The target is an ATP-cone domain-containing protein from the bacterial candidate phyla, and the sequence used here may represent just one of its domains. The site is a largely helical surface, bordered by strands near the N-terminus and by loops, including the C-terminal tail. The binder is a nanobody of 118 residues.

Target sequence: MTHVVKASGAIQNYSAEKHRRSIQRSLYAVHVKAAVAHEITDKILHACHSWRENKAEVTTLDLKTFTIKQLTHYDKDAAMVYKKHKDIW

Starting nanobody: QVQLVETGGGLVQPGGSLKLSCAASGSTISNYIMGWYRQAPGKQRELVATMSTSGLTISEDSVKGRFTISRDNAKNTVYLQMNSLKPEDTAVYYCNADDPDLGGPDYWGQGTQVTVSS

In silico complex, binder last:
Amino acid sequence: MTHVVKASGAIQNYSAEKHRRSIQRSLYAVHVKAAVAHEITDKILHACHSWRENKAEVTTLDLKTFTIKQLTHYDKDAAMVYKKHKDIW
Amino acid sequence: QVQLVETGGGLVQPGGSLKLSCAASGSTISNYIMGWYRQAPGKQRELVATMSTSGLTISEDSVKGRFTISRDNAKNTVYLQMNSLKPEDTAVYYCNADDPDLGGPDYWGQGTQVTVSS
């Protein structure tokens, strides 16, 4: 079970559901259609699983940086939204 | 900490309307990304509409133009106005309060059933 360490020092369990919601909101914000947004999000979550599977902990910044990098591969505008507009996600 | 209670679901004919309410307690809804999600039998819970902490709204394409998310900060309540309802909208609708910081907890209501049937 991967834990997420927030800047405050608080520790939470990684939630794939919460991570999915954050990615989908950014894709919807740039008008990616639902079917495509679902596919992109699934691919990013799969990559995230591989990236974190041997890690006990990741920081919120690590997770955000990884997610931005993945989104950039699929939709640069969504990646920018994810990077700059935290309250959308 | 945050408790969410959905009301307003029910049985309605195609083309009809419903307005869902999500009353929040324990914290102020403007601190969260508020959202409506739905889950039909045998399907994954899917995003319907969200409202950012600053009031920007995002909707899934299949409901755009038909569903509107809104909030009343004074009543600490979020709404989903659903118009032109279709059988495909049949689902349990859930309210969500999502901490905008990744890794934080999120809060869910118990859900309210919406059934669209002739």

Residues are numbered sequentially along each chain, not by an antibody convention. Every structure and every change in binding described here comes from a computer model, and none has been measured. The starting nanobody has no reliably predicted position on the target, and it serves as the best design so far until something displaces it.

Trial 1 combines Ser54Gly in CDR2 with Asn96Gly, Leu102Arg and Pro105Thr in CDR3. None of the original residues has a dependable partner, since the complex is undefined. The calculation disfavors the set. The variant is no more firmly placed, so there are no contacts to explain the decline.

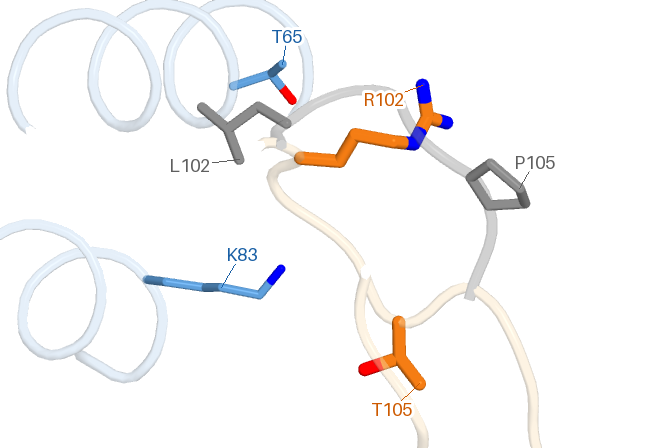
Leu102Arg and Pro105Thr near target Thr65 and Lys83, with the old binder overlaid on the new pose; in the close-ups, old side chains are gray, new ones orange and target residues blue. Dashes in these pictures mark polar contacts in a single prediction; the text goes by what most predictions agree on, which may be fewer bonds.

Trial 2 makes the single replacement Asp106Phe, at a CDR3 aspartate with no assignable contacts. The score is essentially unchanged. Trading a charge for an aromatic ring leaves the docking uncertain, and the starting design stays.

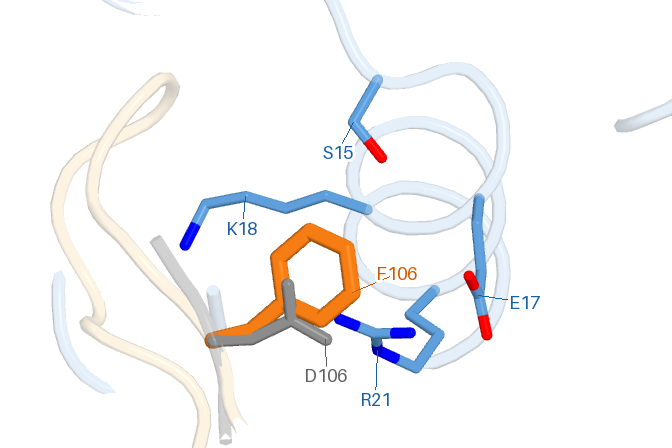
Asp106Phe with target Ser15, Glu17, Lys18 and Arg21.

Trial 3 tries Asp106Tyr at the same unplaced aspartate. This variant underperforms in silico. Tyrosine differs from phenylalanine only by a hydroxyl, but without a trustworthy pose for either, I can't give a structural reason for the difference.

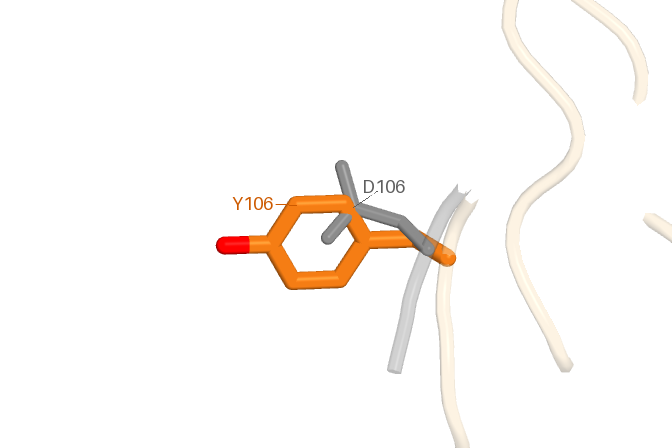
Asp106Tyr, with the old binder overlaid on the new pose and no target residue near enough to draw.

Trial 4 makes Asp99Ser, at another CDR3 aspartate without a defined partner. The calculation strongly favors it, and this becomes the best design so far. The nanobody now settles on the target, with the backbone of Ser99 hydrogen bonding to target Lys18. Because that bond uses the main chain, my inference is that the small, neutral serine lets the loop adopt a shape that fits. Serine also eases the crowding of negative charge in what had been a run of Asp98, Asp99 and Asp101.

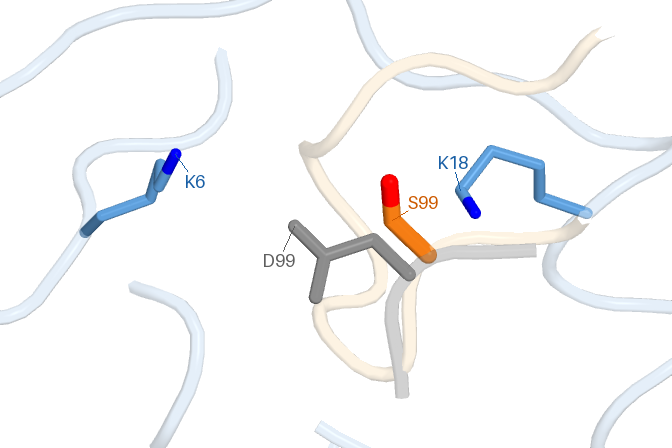
Asp99Ser with target Lys6 and Lys18.

Trial 5 introduces Leu56Phe in CDR2, where the leucine has no consistent contact with the target. The replacement is expected to hurt, and leucine stays. The phenylalanine rests against target Val30 and Asp77, but the nanobody as a whole docks differently. The ring may draw it toward a poorer arrangement, so the new contact can't be read as an addition to the existing interface.

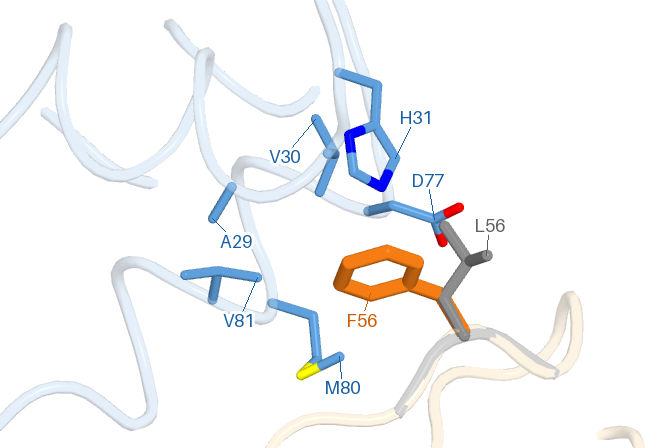
Leu56Phe near target Val30, His31, Asp77 and Met80, with the old binder overlaid on the new pose.

Trial 6 brings together Tyr32Phe, Ile58Val, Leu102Phe and Gly103Ala. Tyr32 in CDR1 has no regular partner, while Ile58 in CDR2 lies against target Arg25, Tyr28 and Ala29. In CDR3, Leu102 contacts target His19 and Leu63, and Gly103 only grazes target Val4, Gln12 and Lys18. The combination is superior by the score, and all four replacements are carried forward.

Phe32 stays clear of the target, and Val58 keeps the isoleucine's partners. Phe102, however, extends the leucine's contacts to target Thr60, Lys64, Tyr82 and Trp89, and pairs backbone to backbone with target Ser15. Ala103 now sits against target Val4 and Gln12, with a main-chain hydrogen bond to target Lys6. Fuller nonpolar packing at these two CDR3 positions is the likeliest explanation, although no replacement is isolated here.

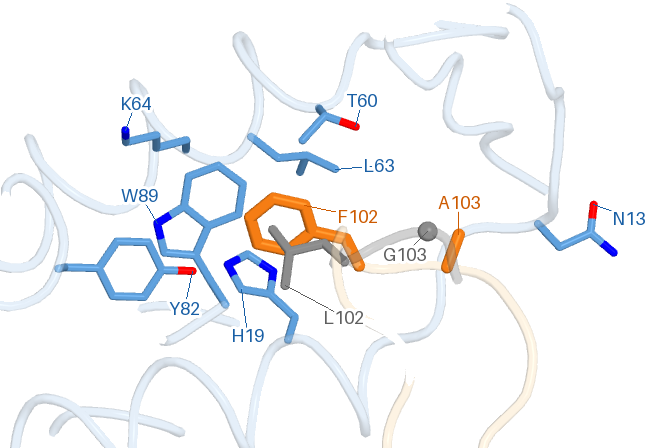
Leu102Phe and Gly103Ala with target Asn13, His19, Thr60, Leu63, Lys64, Tyr82 and Trp89.

Trial 7 pairs Phe102Trp with Pro105Ser. Phe102 occupies the pocket around target His19 and Leu63, and the backbone of Pro105 hydrogen bonds to target Lys18. The pair underperforms in silico. Trp102 keeps the ring's contacts and adds hydrogen bonds to target Ser22 and Tyr82, but Ser105 hardly reaches that lysine. The nanobody also loses the bond from Ala103 to target Lys6 and the contact of Leu56 with target His85. A bulkier ring or the loss of proline's rigidity could each unsettle the loop.

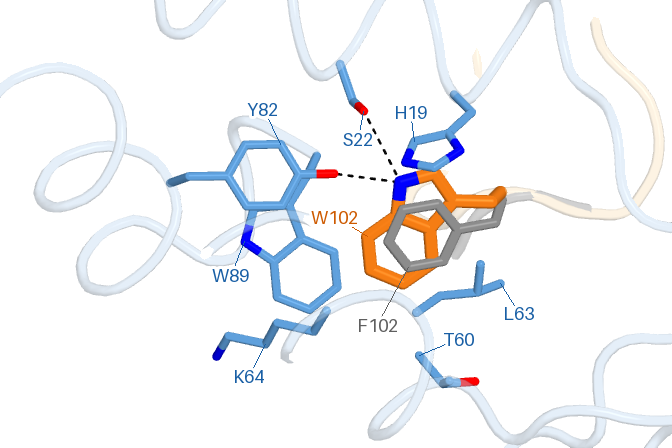
Phe102Trp with target His19, Ser22, Leu63, Tyr82 and Trp89.

Trial 8 combines Ser99Asp with Gly104Ala. Ser99 by now hydrogen bonds to target Lys18 through both backbone and side chain, while Gly104 brushes target Lys6, Gln12, Asn13 and Lys18. The result is far inferior by the score. Asp99 scarcely meets the lysine, despite their opposite charges. Ala104 gains a backbone bond to target Gln12, but the nanobody's Ser54, Leu56 and Lys64 all lose contacts. Undoing trial 4 is the obvious suspect, though removing a flexible glycine may contribute.

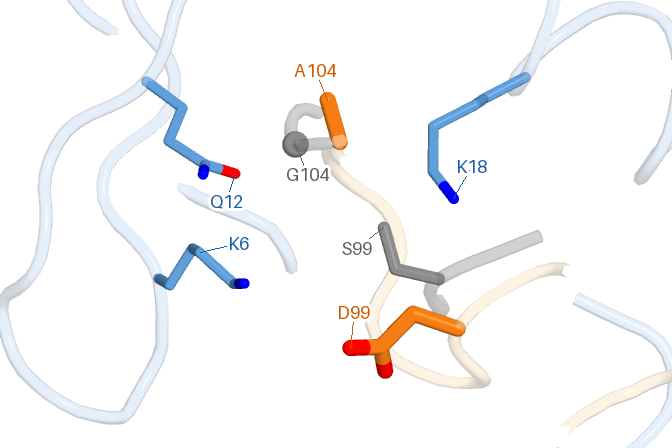
Gly104Ala and Ser99Asp with target Lys6, Gln12 and Lys18.

Trial 9 makes Phe102Trp alone, replacing the ring that sits among target His19, Thr60, Leu63, Lys64, Tyr82 and Trp89. The calculation disfavors it. The tryptophan again adds hydrogen bonds to target Ser22 and Tyr82, and Ala103 again loses its bond to target Lys6. So this replacement carries a cost even with Pro105 intact. I suspect the pocket accepts the larger ring only by shifting the neighboring backbone, and the extra bonds don't repay that.

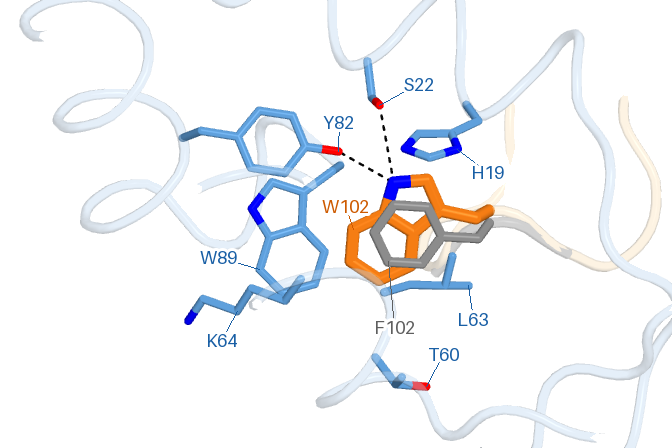
Phe102Trp with target His19, Ser22, Thr60, Leu63, Lys64, Tyr82 and Trp89.

Trial 10 makes Ile33Val, Asp98Pro, Ala103Asn and Asp106Pro. Ile33 in CDR1 leans on target Arg25, and Ala103 lies against target Val4 and Gln12. Asp98 forms salt bridges with target Lys18, Arg21 and Arg25, and Asp106 bridges to that same Arg21. Together the replacements are expected to hurt badly. The model can no longer place the nanobody with any assurance. Removing two carboxylates that face a basic helix, and constraining the loop with prolines in their place, is a plausible cause, though the four effects can't be separated.

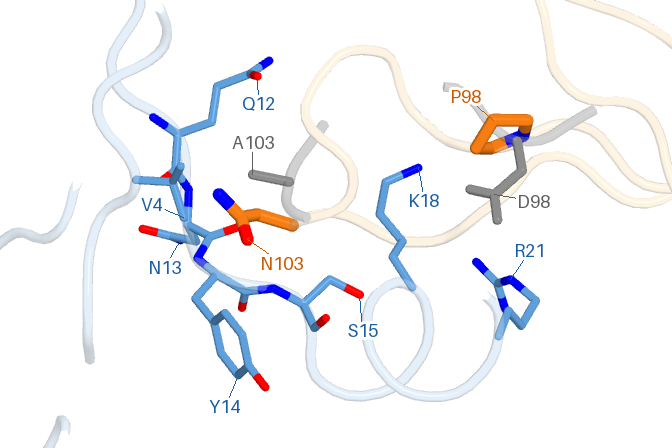
Ala103Asn and Asp98Pro near target Val4, Gln12, Lys18 and Arg21, with the variant overlaid on the earlier design's pose.

Trial 11 makes Ile33Tyr, at the isoleucine that contacts target Arg25. It underperforms by a wide margin in silico. The tyrosine retains that contact, reaches target Asp87, Ile88 and Trp89, and hydrogen bonds to the target backbone from Lys86 through Trp89. Meanwhile, the nanobody's Ser54 loses its bond to target Asp87. The contacts alone don't account for so large a drop, though the bulky ring may be crowding the target's tail.

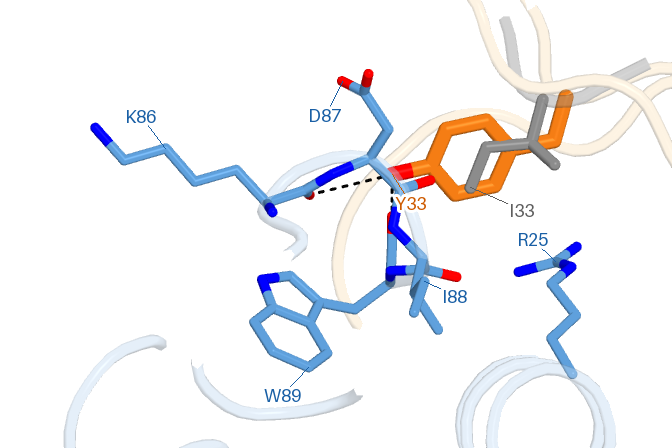
Ile33Tyr with target Arg25, Lys86, Asp87, Ile88 and Trp89.

Trial 12 joins Asn31Leu to Pro100Asp. Asn31 in CDR1 has no persistent partner, and Pro100 in CDR3 only skims target Lys6, Lys18 and Trp89. This variant outperforms the best design so far in silico and takes its place.

Leu31 remains out of contact, whereas Asp100 forms a salt bridge with target Lys6 and a backbone hydrogen bond to target Lys18. Next to it, Asp101 gains a main-chain bond with target His19, contact with target Ser22 and a salt bridge to target Arg25. The nanobody's Ser52 and Ser54 let go of target Asp87. Pro100Asp is the more likely contributor, since it both supplies a complementary charge and frees the backbone, but it isn't tested alone.

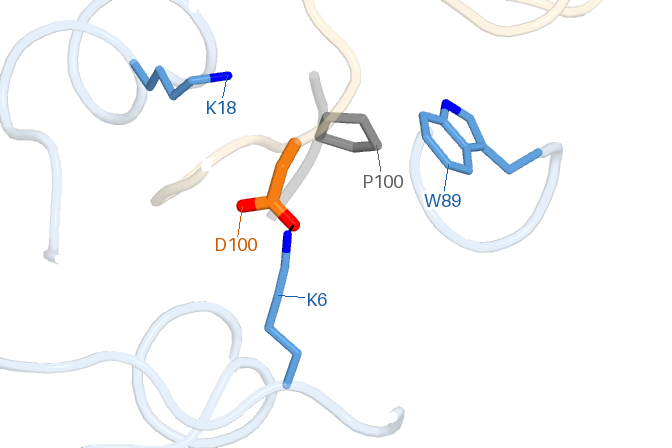
Pro100Asp with target Lys6, Lys18 and Trp89.

Trial 13 makes Ser54Asn, Asp98Arg, Asp100Pro and Phe102Leu. Ser54 is at the fringe of target Ile88, Asp98 bridges to target Lys18 and Arg21, Asp100 bridges to target Lys6, and Phe102 lies in its pocket. The calculation heavily disfavors this set. The nanobody moves to another surface, with Asn54 at target Tyr74, Arg98 bridging to target Asp77, and Pro100 and Leu102 around target Thr72. An arginine facing the basic helix should be repelled, and with Asp100 and the aromatic anchor also gone, little may remain to hold the former pose.

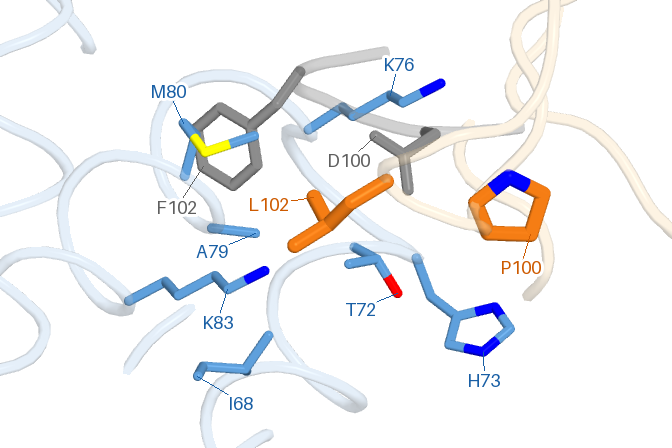
Phe102Leu and Asp100Pro near target Thr72, His73, Ala79 and Met80, with the old binder overlaid on the new pose.

Trial 14 makes Leu56Met, where the leucine has only a glancing contact with target Ile88. The calculation is about indifferent, so leucine is retained. The methionine finds no lasting partner, which suggests that this position contributes little directly in the present pose.

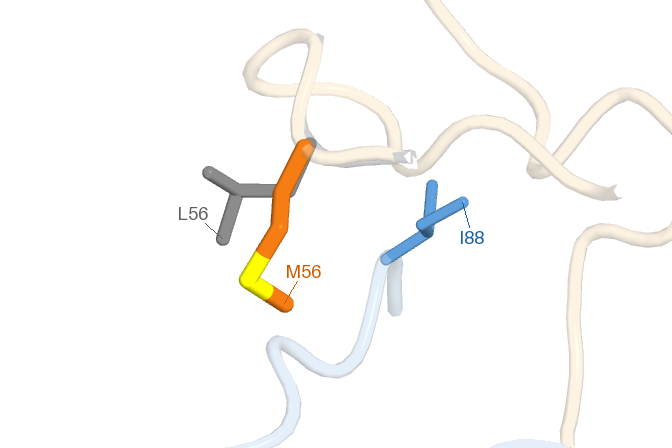
Leu56Met with target Ile88.

Trial 15 combines Leu31Arg with Asp100Glu. Leu31 has no regular target contact, while Asp100 engages target Lys6 and Lys18. The variant is inferior by the score. Arg31 finds no partner and Glu100 keeps the aspartate's interactions. The nanobody's Ile33 gains contact with target Trp89, but Asp101 loses its backbone bond with target His19. The longer acid may push the loop out of register, or the added positive charge may be unwelcome near a basic surface.

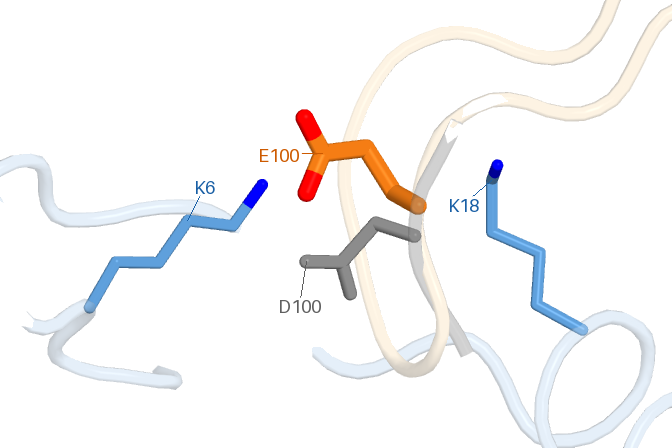
Asp100Glu with target Lys6 and Lys18.

Trial 16 makes Leu56Ile, Ser99Glu, Asp100Leu and Phe102Leu. Leu56 and Ser99 now only graze target Ile88 and Lys18, respectively, while Asp100 bridges to target Lys6 and Phe102 fills its pocket. The set is expected to hurt.

Ile56 stays peripheral. Glu99 forms salt bridges with target Lys6 and Lys18, but Leu100 merely brushes target Asp87, and Leu102 no longer reaches target Thr60 or Lys64. The nanobody's other acids change partners as well. Asp98 trades target Lys18 for Arg25, and Asp101 picks up target Lys6 while leaving His19 and Ser22. The new ion pairs apparently don't compensate for a rearranged loop and a less completely filled pocket.

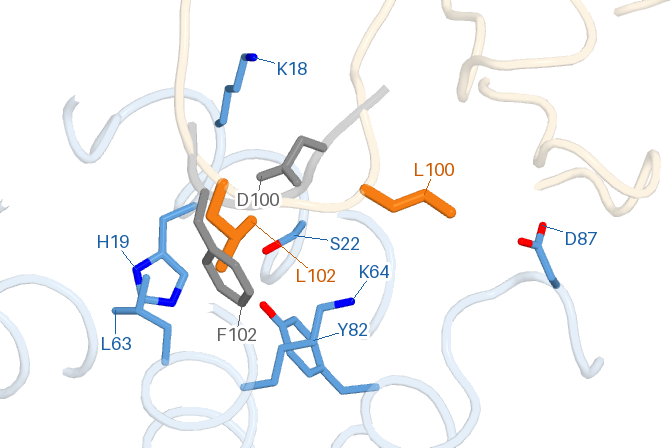
Phe102Leu and Asp100Leu with target Lys18, His19, Ser22, Leu63, Lys64, Tyr82 and Asp87.

The best design overall is the one from trial 12, carrying Asn31Leu, Tyr32Phe, Ile58Val, Asp99Ser, Pro100Asp, Leu102Phe and Gly103Ala. It is far superior to the start by the score, and its interface is predicted with confidence.

Final nanobody: QVQLVETGGGLVQPGGSLKLSCAASGSTISLFIMGWYRQAPGKQRELVATMSTSGLTVSEDSVKGRFTISRDNAKNTVYLQMNSLKPEDTAVYYCNADSDDFAGPDYWGQGTQVTVSS

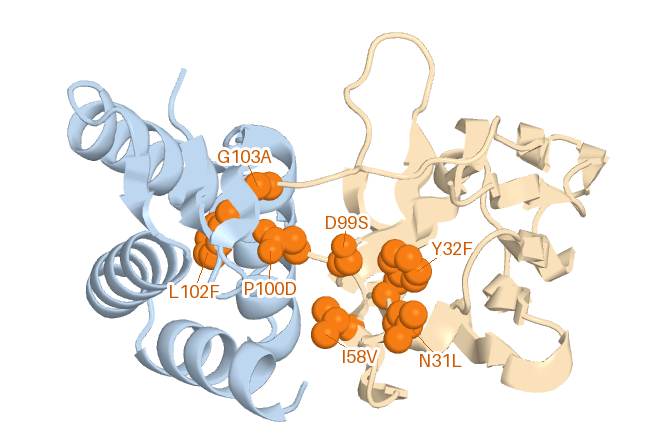
The whole final complex, with the target pale blue, the binder pale orange and the side chains that differ from the start as orange spheres.

For this target, the predictions favor an acidic CDR3 with a nonpolar anchor. Aspartates at nanobody positions 98, 100, 101 and 106 meet the basic patch of target Lys6, Lys18, Arg21 and Arg25. Placement seems to matter more than total charge, because position 99 does best as a small, neutral serine. At position 102, phenylalanine suits the pocket of target His19, Thr60, Leu63 and Lys64, with leucine filling less of it and tryptophan disfavored. Ala103, Gly104 and Pro105 keep the loop's backbone within bonding reach of target Gln12 and Lys18.

Outside CDR3, the modelled interface uses compact aliphatic side chains at positions 33 and 58, against target Arg25 and the Arg25 to Ala29 stretch, respectively. The framework contributes too, with Tyr37 on target Arg21, Leu47 and Glu60 on target Tyr28, and hydrogen bonds from Glu46, Asp61 and Lys64, though none of these is varied here. The predictions argue against large aromatics at positions 33 and 56, against returning aspartate to 99, and against combinations that strip the CDR3 acids or replace them with proline or arginine. They also caution against judging a replacement by its own new contacts, since several that gain bonds locally come with losses elsewhere in the interface.